Editing a Minibinder Against an Apea-like HEPN Domain Protein

The target is an Apea-like HEPN domain-containing protein from Alphaproteobacteria.

Target sequence: MGKTPYDDRDDLEKLRSQWKKIDGILERRKEWSAAIVRAATAAEIAANIAIRKRFESESKFSSEFVDSLLRWANGIDGKFGRLIIPAERDEVRKKALGKLKKRSERLNKKRNAIVHQGAFASKREMRELVNLSREIVNELVIPWEPEFVLGGEKLTSSKVPKAKKVLKATNAKGRKKKS

Starting minibinder, the first reference: DEELIAMGVRVLLDLKLSSPEDAIRFVKEEGFDVDFSSFNFDPDDDDDDEEEVAENMEKLLYLLGEAEERRENQ

Here is the predicted structure of the unmutated complex.
């Protein structure tokens, strides 16, 4: 009784909170491993949002059933491979998500090494993995929340140009210019 | 196996199902004689073995994929 429809506001706030903490760490020596762990957490939160939005828009399953799917598809790797990619109908986007999943394996592997083995991380590695996580978050959340921006939203478009989503003007980058 | 499981995920979305019982009915209508009475997808947190719940989810998704494949080949 009283199954509540999914409201992504809380998850979006958790995502913003993770990124605010990452931003606070970027200038602190010896906390770079914590920034990587938070970046991995943010990426997994983004994956959960994408999956819940897809099921809410394309199915009538309860949030509790979707919770069970999320537990079955454990970790960012599982969520990509078992839910996000299979659910995508657009073959061009599905291929792009597959490439993103492969890149995300480095983030997940480093996070596990930090959490389970106490591994250290360099500043360069932290910047690379935080930037990778930002790409993951943007790719997974923007289709559902086009006005969503991470803290320091200009930073998502000011990083070194890489093969980002190359979209026509009709799919305006960050439809909302930043304040 | 992963391809069938992935097809099962698509079936959940394509058929706009609303419950595990709907998914089970689809599988049975395609002729799969499987006893689902022991399957538990209830997230009431009765502390059922989470591994067993995950295994049941995977079996359901696999069977959905097989059922859809059978339907497409008719």
């Amino acid at each position: 009784m009283g199954k509540t429809p999914y409201d992504d506001r809380d998850d979006l706030e958790k995502l913003r909170s993770q990124w605010k903490k990452i931003d606070g760490i970027l200038e602190r020596r010896k906390e770079w491993s914590a920034a990587i762990v938070r970046a991995a957490t943010a990426a997994e939160i983004a994956a959960n949002i994408a999956i819940r939005k897809r099921f809410e828009s394309e199915s009538k399953f309860s949030s509790e059933f979707v919770d069970s799917l999320l537990r079955w598809a454990n970790g960012i790797d599982g969520k990509f491979g078992r839910l996000i990619i299979p659910a995508e109908r657009d073959e061009v986007r599905k291929k792009a998500l597959g490439k993103l999943k492969k890149r995300s394996e480095r983030l997940n592997k480093k996070r596990n090494a930090i959490v389970h083995q106490g591994a250290f991380a360099s500043k360069r590695e932290m910047r690379e993995l935080v930037n990778l996580s930002r790409e993951i978050v943007n790719e997974l959340v923007i289709p559902w929340e086009p006005e969503f921006v991470l803290g320091g939203e200009k930073l998502t478009s000011s990083k070194v140009p890489k093969a980002k989503k190359v979209l026509k003007a009709t799919n305006a980058k960050g439809r909302k210019k930043k304040s | 196996d992963e391809e069938l499981i992935a097809m099962g995920v698509r079936v959940l979305l394509d058929l706009k199902l609303s419950s595990p019982e709907d998914a089970i009915r689809f599988v049975k209508e395609e002729g799969f004689d499987v006893d689902f009475s022991s399957f538990n997808f209830d997230p009431d947190d009765d502390d059922d073995d989470e591994e067993e719940v995950a295994e049941n989810m995977e079996k359901l998704l696999y069977l959905l994929g097989e059922a859809e494949e059978r339907r497409e080949n008719q």

Every structure here, and every statement about better or worse binding, is a computed prediction, not a measurement.

1. The first mutant is L13F/S19G, and it is disfavored by the calculation. Leu13, in the binder's first helix, rests against the target's Arg54, Phe55, Glu58 and Ala87, and Phe13 touches the same four. In the loop after that helix, residue 19 only grazes the target's Phe61, before and after. Elsewhere, binder Glu2 loses its salt bridge with target Arg82, and Leu17 loses a backbone-to-backbone hydrogen bond with target Lys60. The contacts at the edited positions don't explain the result. The reference stays as it was.

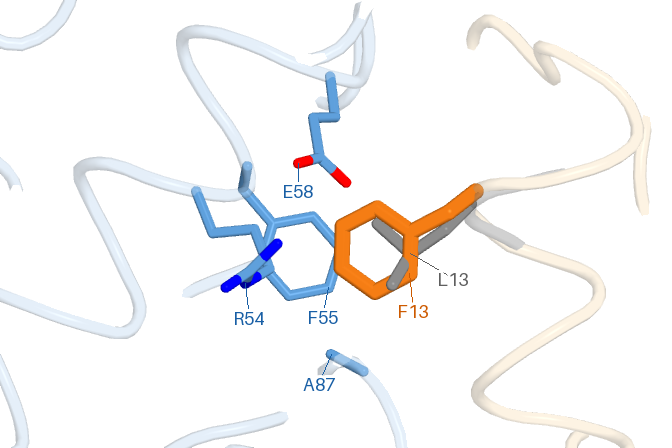
Close-up of L13F with the target's Arg54, Phe55, Glu58 and Ala87; the old side chain is gray, the new one orange and the target's residues blue. In every panel, a dashed line is a polar contact in that particular model; the description keeps to bonds found in a majority of the models.

2. Next comes K16R/M57F, predicted to bind much more weakly. In the loop, Lys16 grazes the target's Glu58, Ser59 and Lys60; Arg16 leans on Glu58 and hydrogen-bonds to the backbone of Ser57. In the third helix, Met57 and Phe57 both touch the target's Phe65, Ser68, Leu69 and Trp72. Around them, though, binder Leu12 loses Phe55 and Leu69, and binder Phe41 loses Phe65. Perhaps a stiff aromatic ring suits this patch less well than flexible methionine, but the pair doesn't isolate that. The reference is unchanged.

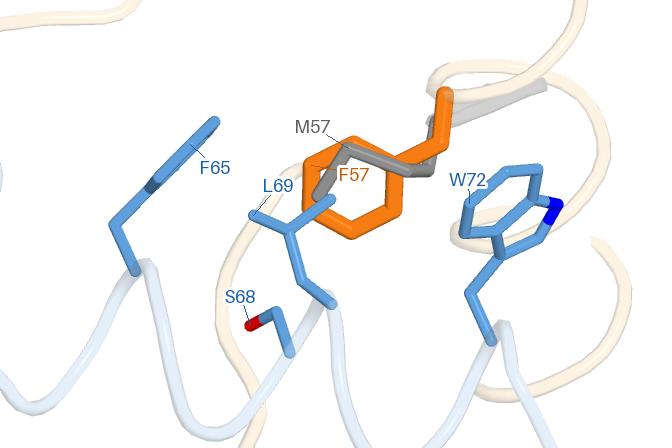
Close-up of M57F with the target's Phe65, Ser68, Leu69 and Trp72.

3. The mutant D22F/A54D is strongly disfavored by the calculation. Asp22, in the second helix, has no lasting contact with the target, while Ala54, in the third, sits against the target's Trp72. The mutant's predicted placement is too uncertain to read new contacts from. A likely contributor is Asp54, which puts a charge where a small nonpolar side chain met an aromatic one. Neither edit is kept.

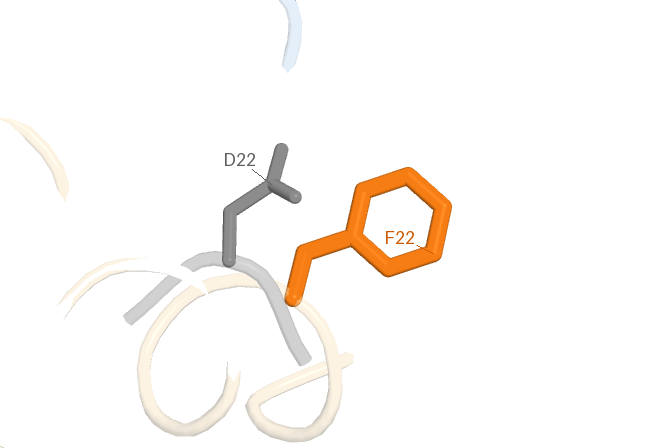
Close-up of D22F, with the mutant laid onto the earlier design's pose; no target residue is close enough to be drawn.

4. With S19T/P20H, the mutant is predicted to improve binding. Thr19 grazes the target's Ser62 and Phe65 where Ser19 grazed Phe61. At the start of the second helix, Pro20 rests against target Phe65; His20 does too, and adds a hydrogen bond to target Ser68. There are losses: the Glu2 salt bridge with Arg82, the Leu17 backbone bond with Lys60, and Ser18's contact with Lys60. The gain may come from histidine offering both a ring and a polar group, though Thr19 arrived alongside it. Both edits carry forward, and this mutant is the new reference.

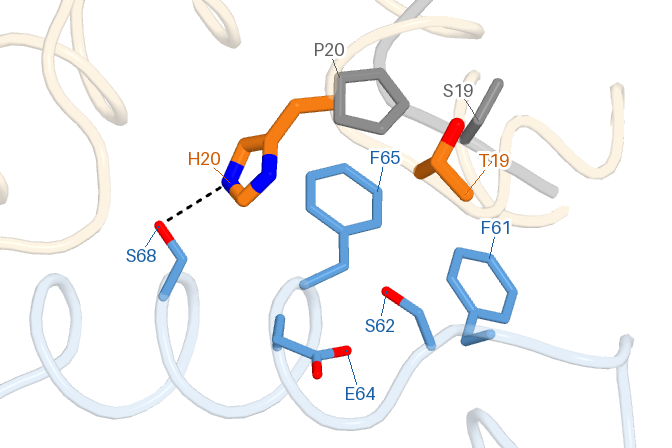
Close-up of S19T and P20H with the target's Phe61, Ser62, Glu64, Phe65 and Ser68.

5. Now S18G/H20A, which is predicted to impair binding. Ser18, in the loop, touches the target's Phe61 and makes a backbone-to-backbone hydrogen bond with Ser62; Gly18 merely skims Lys60, Phe61 and Ser62. Ala20 still meets Phe65 but has lost the bond to Ser68, as expected of a side chain with no polar group. Leu12 also loses Phe65, while the Glu2 salt bridge with Arg82 returns without rescuing the mutant. The reference keeps Ser18 and His20.

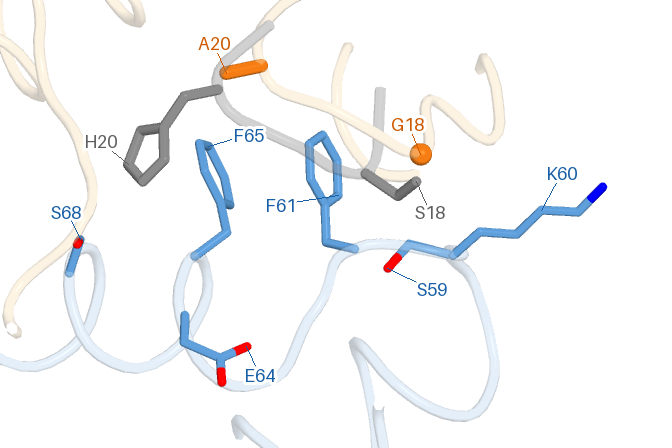
Close-up of S18G and H20A with the target's Ser59, Lys60, Phe61, Glu64, Phe65 and Ser68.

6. The mutant L17S/M57N is predicted to diminish binding by a wide margin. In the reference, Leu17 just grazes the target's Phe61 and Phe65, whereas Met57 is in firm contact with Phe65, Ser68, Leu69 and Trp72. The model offers no dependable placement for the mutant, so its contacts can't be compared. A plausible reason is that polar asparagine is a poor match for a mostly greasy patch, although L17S may contribute. Neither edit is adopted.

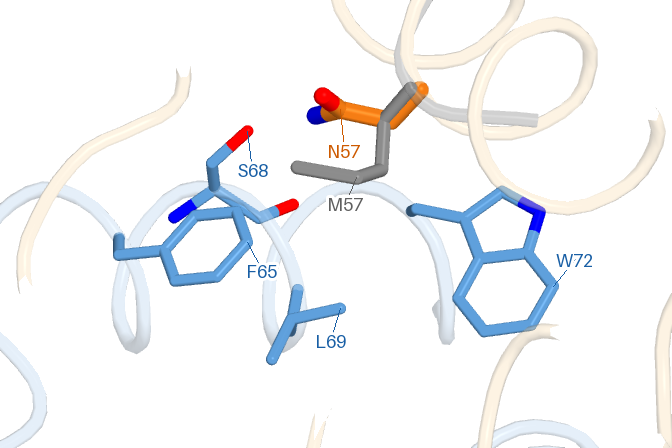
Close-up of M57N, with the mutant laid onto the earlier design's pose, and the target's Phe65, Ser68, Leu69 and Trp72.

7. E58V/L61M, both in the third helix, is heavily disfavored by the calculation. Glu58 touches and hydrogen-bonds to the target's Trp72 and forms a salt bridge with Arg82. Val58 keeps only the contact with Trp72. Met61 also holds on to Trp72 but gives up Leu69, which Leu61 had reached. The whole pose shifts, and Ala54 loses Trp72. Valine has no charge to pair with Arg82, which probably matters, but L61M is not ruled out. The reference stands.

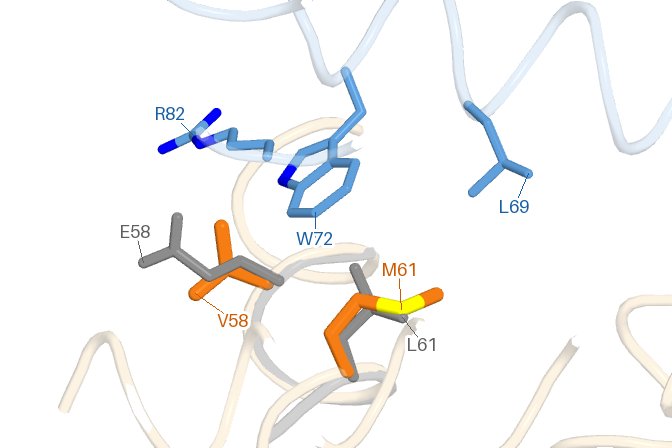
Close-up of E58V and L61M, with the old binder laid onto the new pose, and the target's Leu69, Trp72 and Arg82.

8. In L17Q/H20F, the mutant is predicted to bind more weakly. Gln17 grazes the target's Lys60 instead of Phe61 and Phe65. Phe20 grazes Phe61, giving up both the contact with Phe65 and the hydrogen bond to Ser68. Gains appear nearby: Glu2 pairs with Arg82 again, and Ser18 touches Ser59 and hydrogen-bonds to the backbone of Lys60. The result suggests that an aromatic ring without histidine's polar group is not enough at position 20, with L17Q as a possible accomplice. The reference is retained.

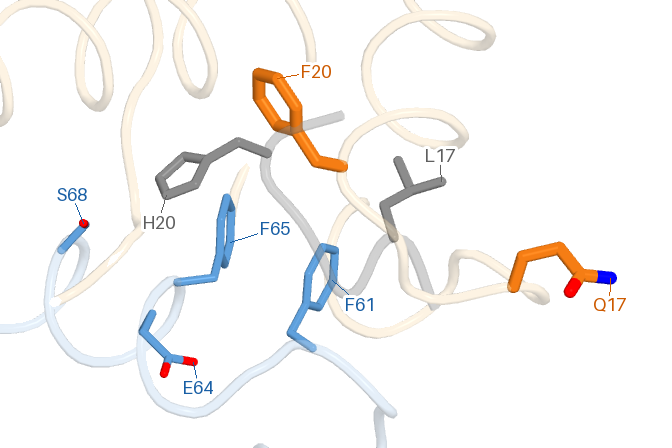
Close-up of L17Q and H20F with the target's Phe61, Glu64, Phe65 and Ser68.

9. The mutant R10V/L61F is predicted to impair binding severely. Arg10, in the first helix, hydrogen-bonds to the backbone of the target's Ala87 and lies against Arg89, despite their like charges. Val10 only brushes Pro86. Phe61 keeps Leu61's contacts with Leu69 and Trp72. Elsewhere, Val9 loses Leu83 and Glu58 loses its hydrogen bond to Trp72, while Glu2 regains Arg82. Valine can't replace arginine's polar contact, a likely part of the loss, but the two edits remain entangled. Neither goes forward.

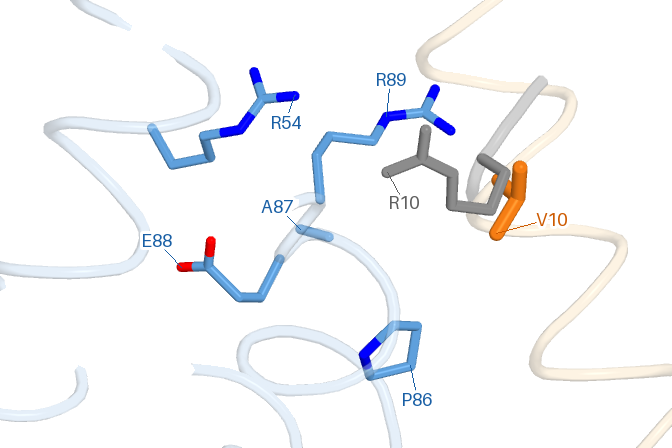
Close-up of R10V with the target's Arg54, Pro86, Ala87, Glu88 and Arg89.

10. L13Q/D14S changes two neighbors in the first helix, and the calculation disfavors it strongly. In the reference, Leu13 rests against the target's Phe55, Phe61 and Ala87, and Asp14 forms a salt bridge with Arg89. No reliable placement emerges for the mutant. The pair trades a greasy side chain for a polar one and removes the charge that answers Arg89; either change could plausibly hurt, and nothing here separates them. The reference holds.

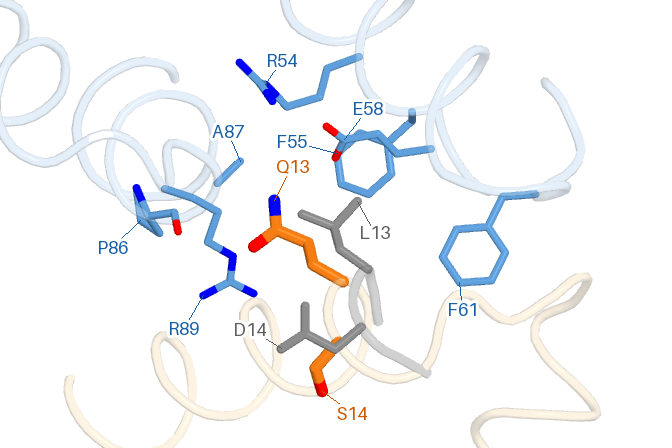
Close-up of L13Q and D14S with the target's Arg54, Phe55, Glu58, Phe61, Pro86, Ala87 and Arg89.

11. For R10Q/M57I, binding is predicted to be much weaker. Gln10 hydrogen-bonds to the backbone of the target's Pro86 rather than Ala87, and no longer lies against Arg89. Ile57 touches the same Phe65, Ser68, Leu69 and Trp72 as Met57. Leu17 even gains a backbone-to-backbone hydrogen bond with Lys60. These contacts don't account for so large a drop. The reference continues with Arg10 and Met57.

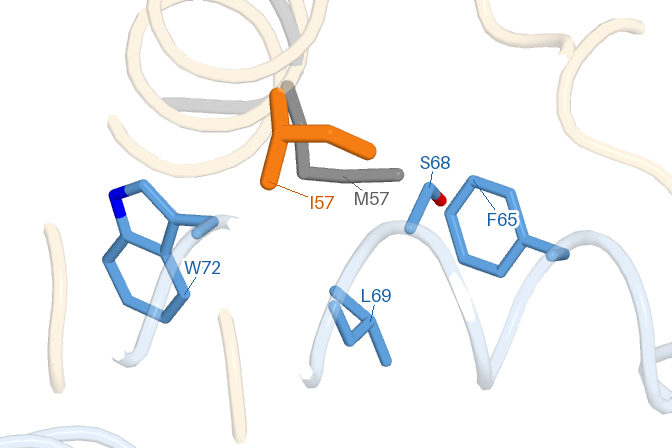
Close-up of M57I, with the old binder laid onto the new pose, and the target's Phe65, Ser68, Leu69 and Trp72.

12. I5A/S18E follows, and this mutant is favored by the calculation. In the first helix, Ala5 still touches the target's Trp72, as the larger Ile5 did. In the loop, Glu18 hydrogen-bonds to Ser59 and to the backbone of Lys60, touches Ser59, Lys60 and Phe61, and keeps residue 18's backbone-to-backbone bond with Ser62. Leu12 loses Phe61. Glutamate's longer polar side chain probably helps by finding partners that serine lacked, though I5A could also contribute. Both edits are carried forward in a new reference.

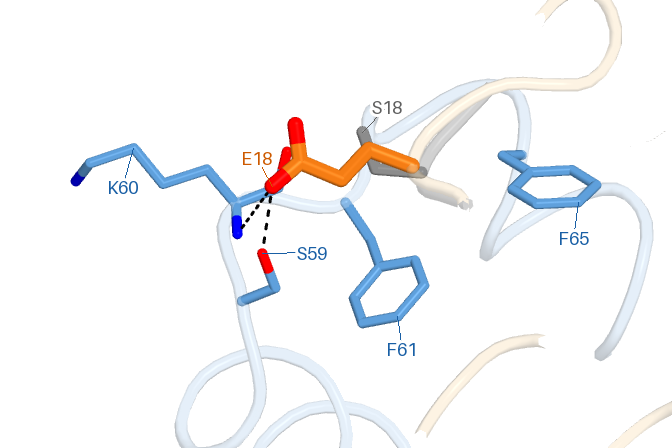
Close-up of S18E, with the old binder laid onto the new pose, and the target's Ser59, Lys60, Phe61 and Phe65.

13. The mutant K16G/A54I is predicted to bind more weakly. Lys16 hydrogen-bonds to the backbone of the target's Glu58 and touches Ser59; Gly16 has no lasting contact. Ile54 does more than Ala54, resting against Arg71 and Trp72 where alanine only grazed Trp72. But the pose shifts: Leu12 and Leu17 gain contacts, while Leu13 loses Phe61 and Glu18 loses Ser59. Glycine has no side chain to replace lysine's contacts, a probable cost. The reference remains in place.

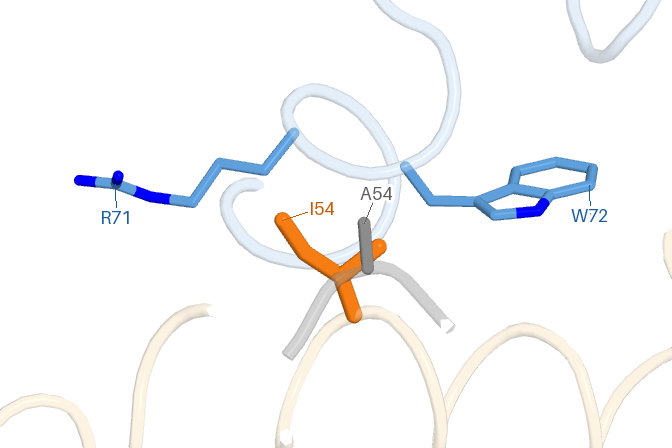
Close-up of A54I with the target's Arg71 and Trp72.

14. K16G returns with a different partner in K16G/V27L, again disfavored by the calculation. Lys16's hydrogen bond to the backbone of target Glu58 and its contact with Ser59 disappear. Position 27, in the second helix, has no lasting target contact with either side chain. Leu12 gains Phe55 and Phe61, and Leu13 trades Phe61 for Arg54, while Glu18 again loses Ser59. Since residue 27 doesn't meet the target, K16G looks the likelier cause, without being proven. The reference keeps Lys16.

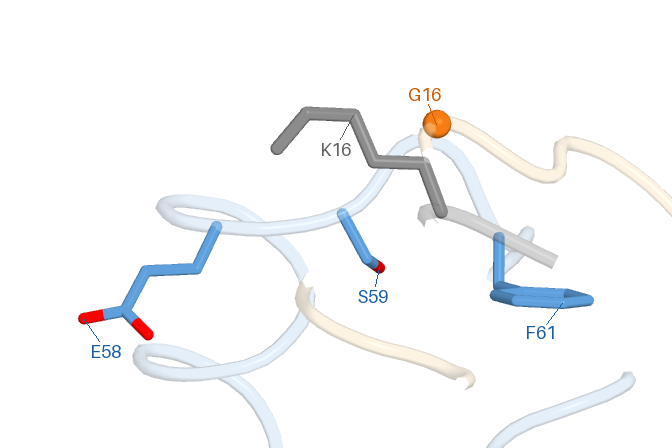
Close-up of K16G with the target's Glu58, Ser59 and Phe61.

15. With L12R/P43A, the mutant is predicted to diminish binding drastically. Leu12, in the first helix, rests against the target's Phe65 and Leu69, and Pro43, in a loop, against Arg71. The mutant's placement can't be trusted, so no new contacts can be described. Arginine brings a charge to a greasy spot, which is a reasonable suspect, but P43A is there too. Neither edit enters the reference.

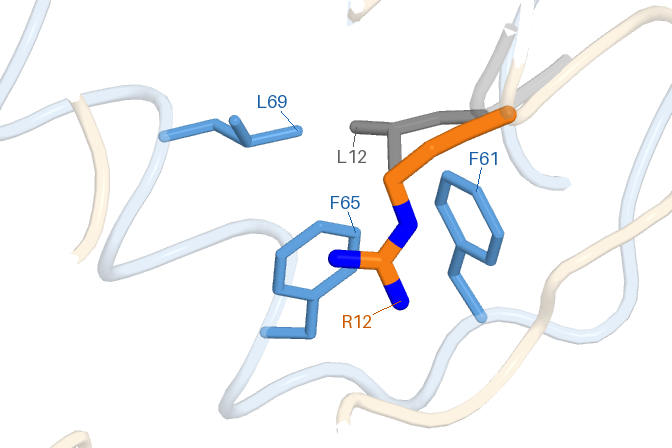
Close-up of L12R with the target's Phe61, Phe65 and Leu69.

16. The mutant G8A/L12V is predicted to bind about as well as the reference. Residue 8, in the first helix, has no lasting target contact as glycine or alanine. Val12 touches the target's Phe61 instead of Phe65 and Leu69. Around it, Ala6 swaps Pro86 for Arg82, Val9 gains Ala87, and Leu13 loses Glu58 and Phe61. Valine is still nonpolar, which may be why the exchange costs so little. With no clear gain, the reference stays.

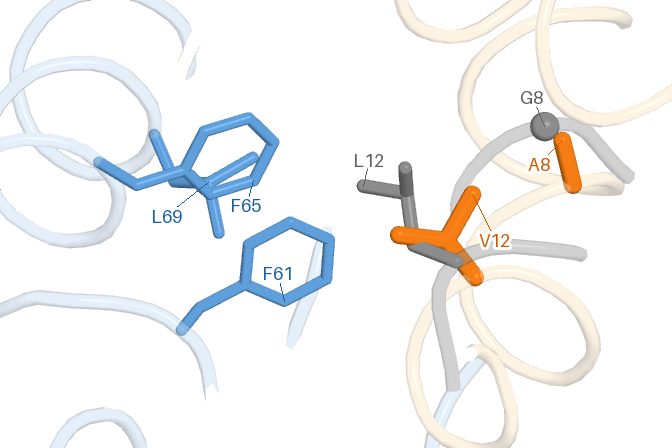
Close-up of G8A and L12V with the target's Phe61, Phe65 and Leu69.

The best design overall is therefore the I5A/S18E mutant, which also carries S19T/P20H. It is predicted to bind more tightly than the starting design.

Final design: DEELAAMGVRVLLDLKLETHEDAIRFVKEEGFDVDFSSFNFDPDDDDDDEEEVAENMEKLLYLLGEAEERRENQ

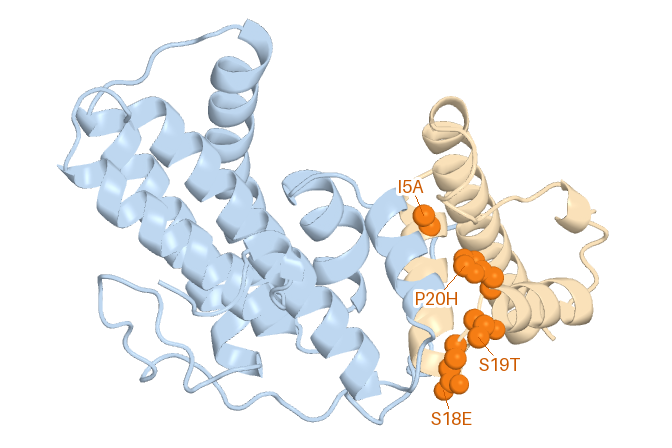
The whole final complex, with the target pale blue, the binder pale orange, and the side chains that differ from the start shown as orange spheres.

What does this target want from a binder? The predictions favor a greasy core with polar contacts around it. Leu12, Leu13, Met57 and Leu61 face the target's Phe55, Phe61, Phe65, Leu69 and Trp72. Position 12 seems to accept valine; at 57, phenylalanine, asparagine and isoleucine all sit in much weaker mutants, so methionine is the safer choice. Around the core, the predictions favor acids at 14 and 58, facing Arg89 and Arg82, arginine at 10, lysine at 16, a long polar side chain at 18, and histidine at 20. Alanine is enough at 5.

What to avoid is a charge at 12 or 54, a polar side chain at 13 or 57, and glycine at 16 or 18. These lessons are provisional, because every mutant paired two edits. Contacts alone can mislead as well: the Glu2 salt bridge with Arg82 reappears in several weaker mutants, and Phe57 and Ile57 keep all of methionine's contacts yet belong to mutants that fare far worse.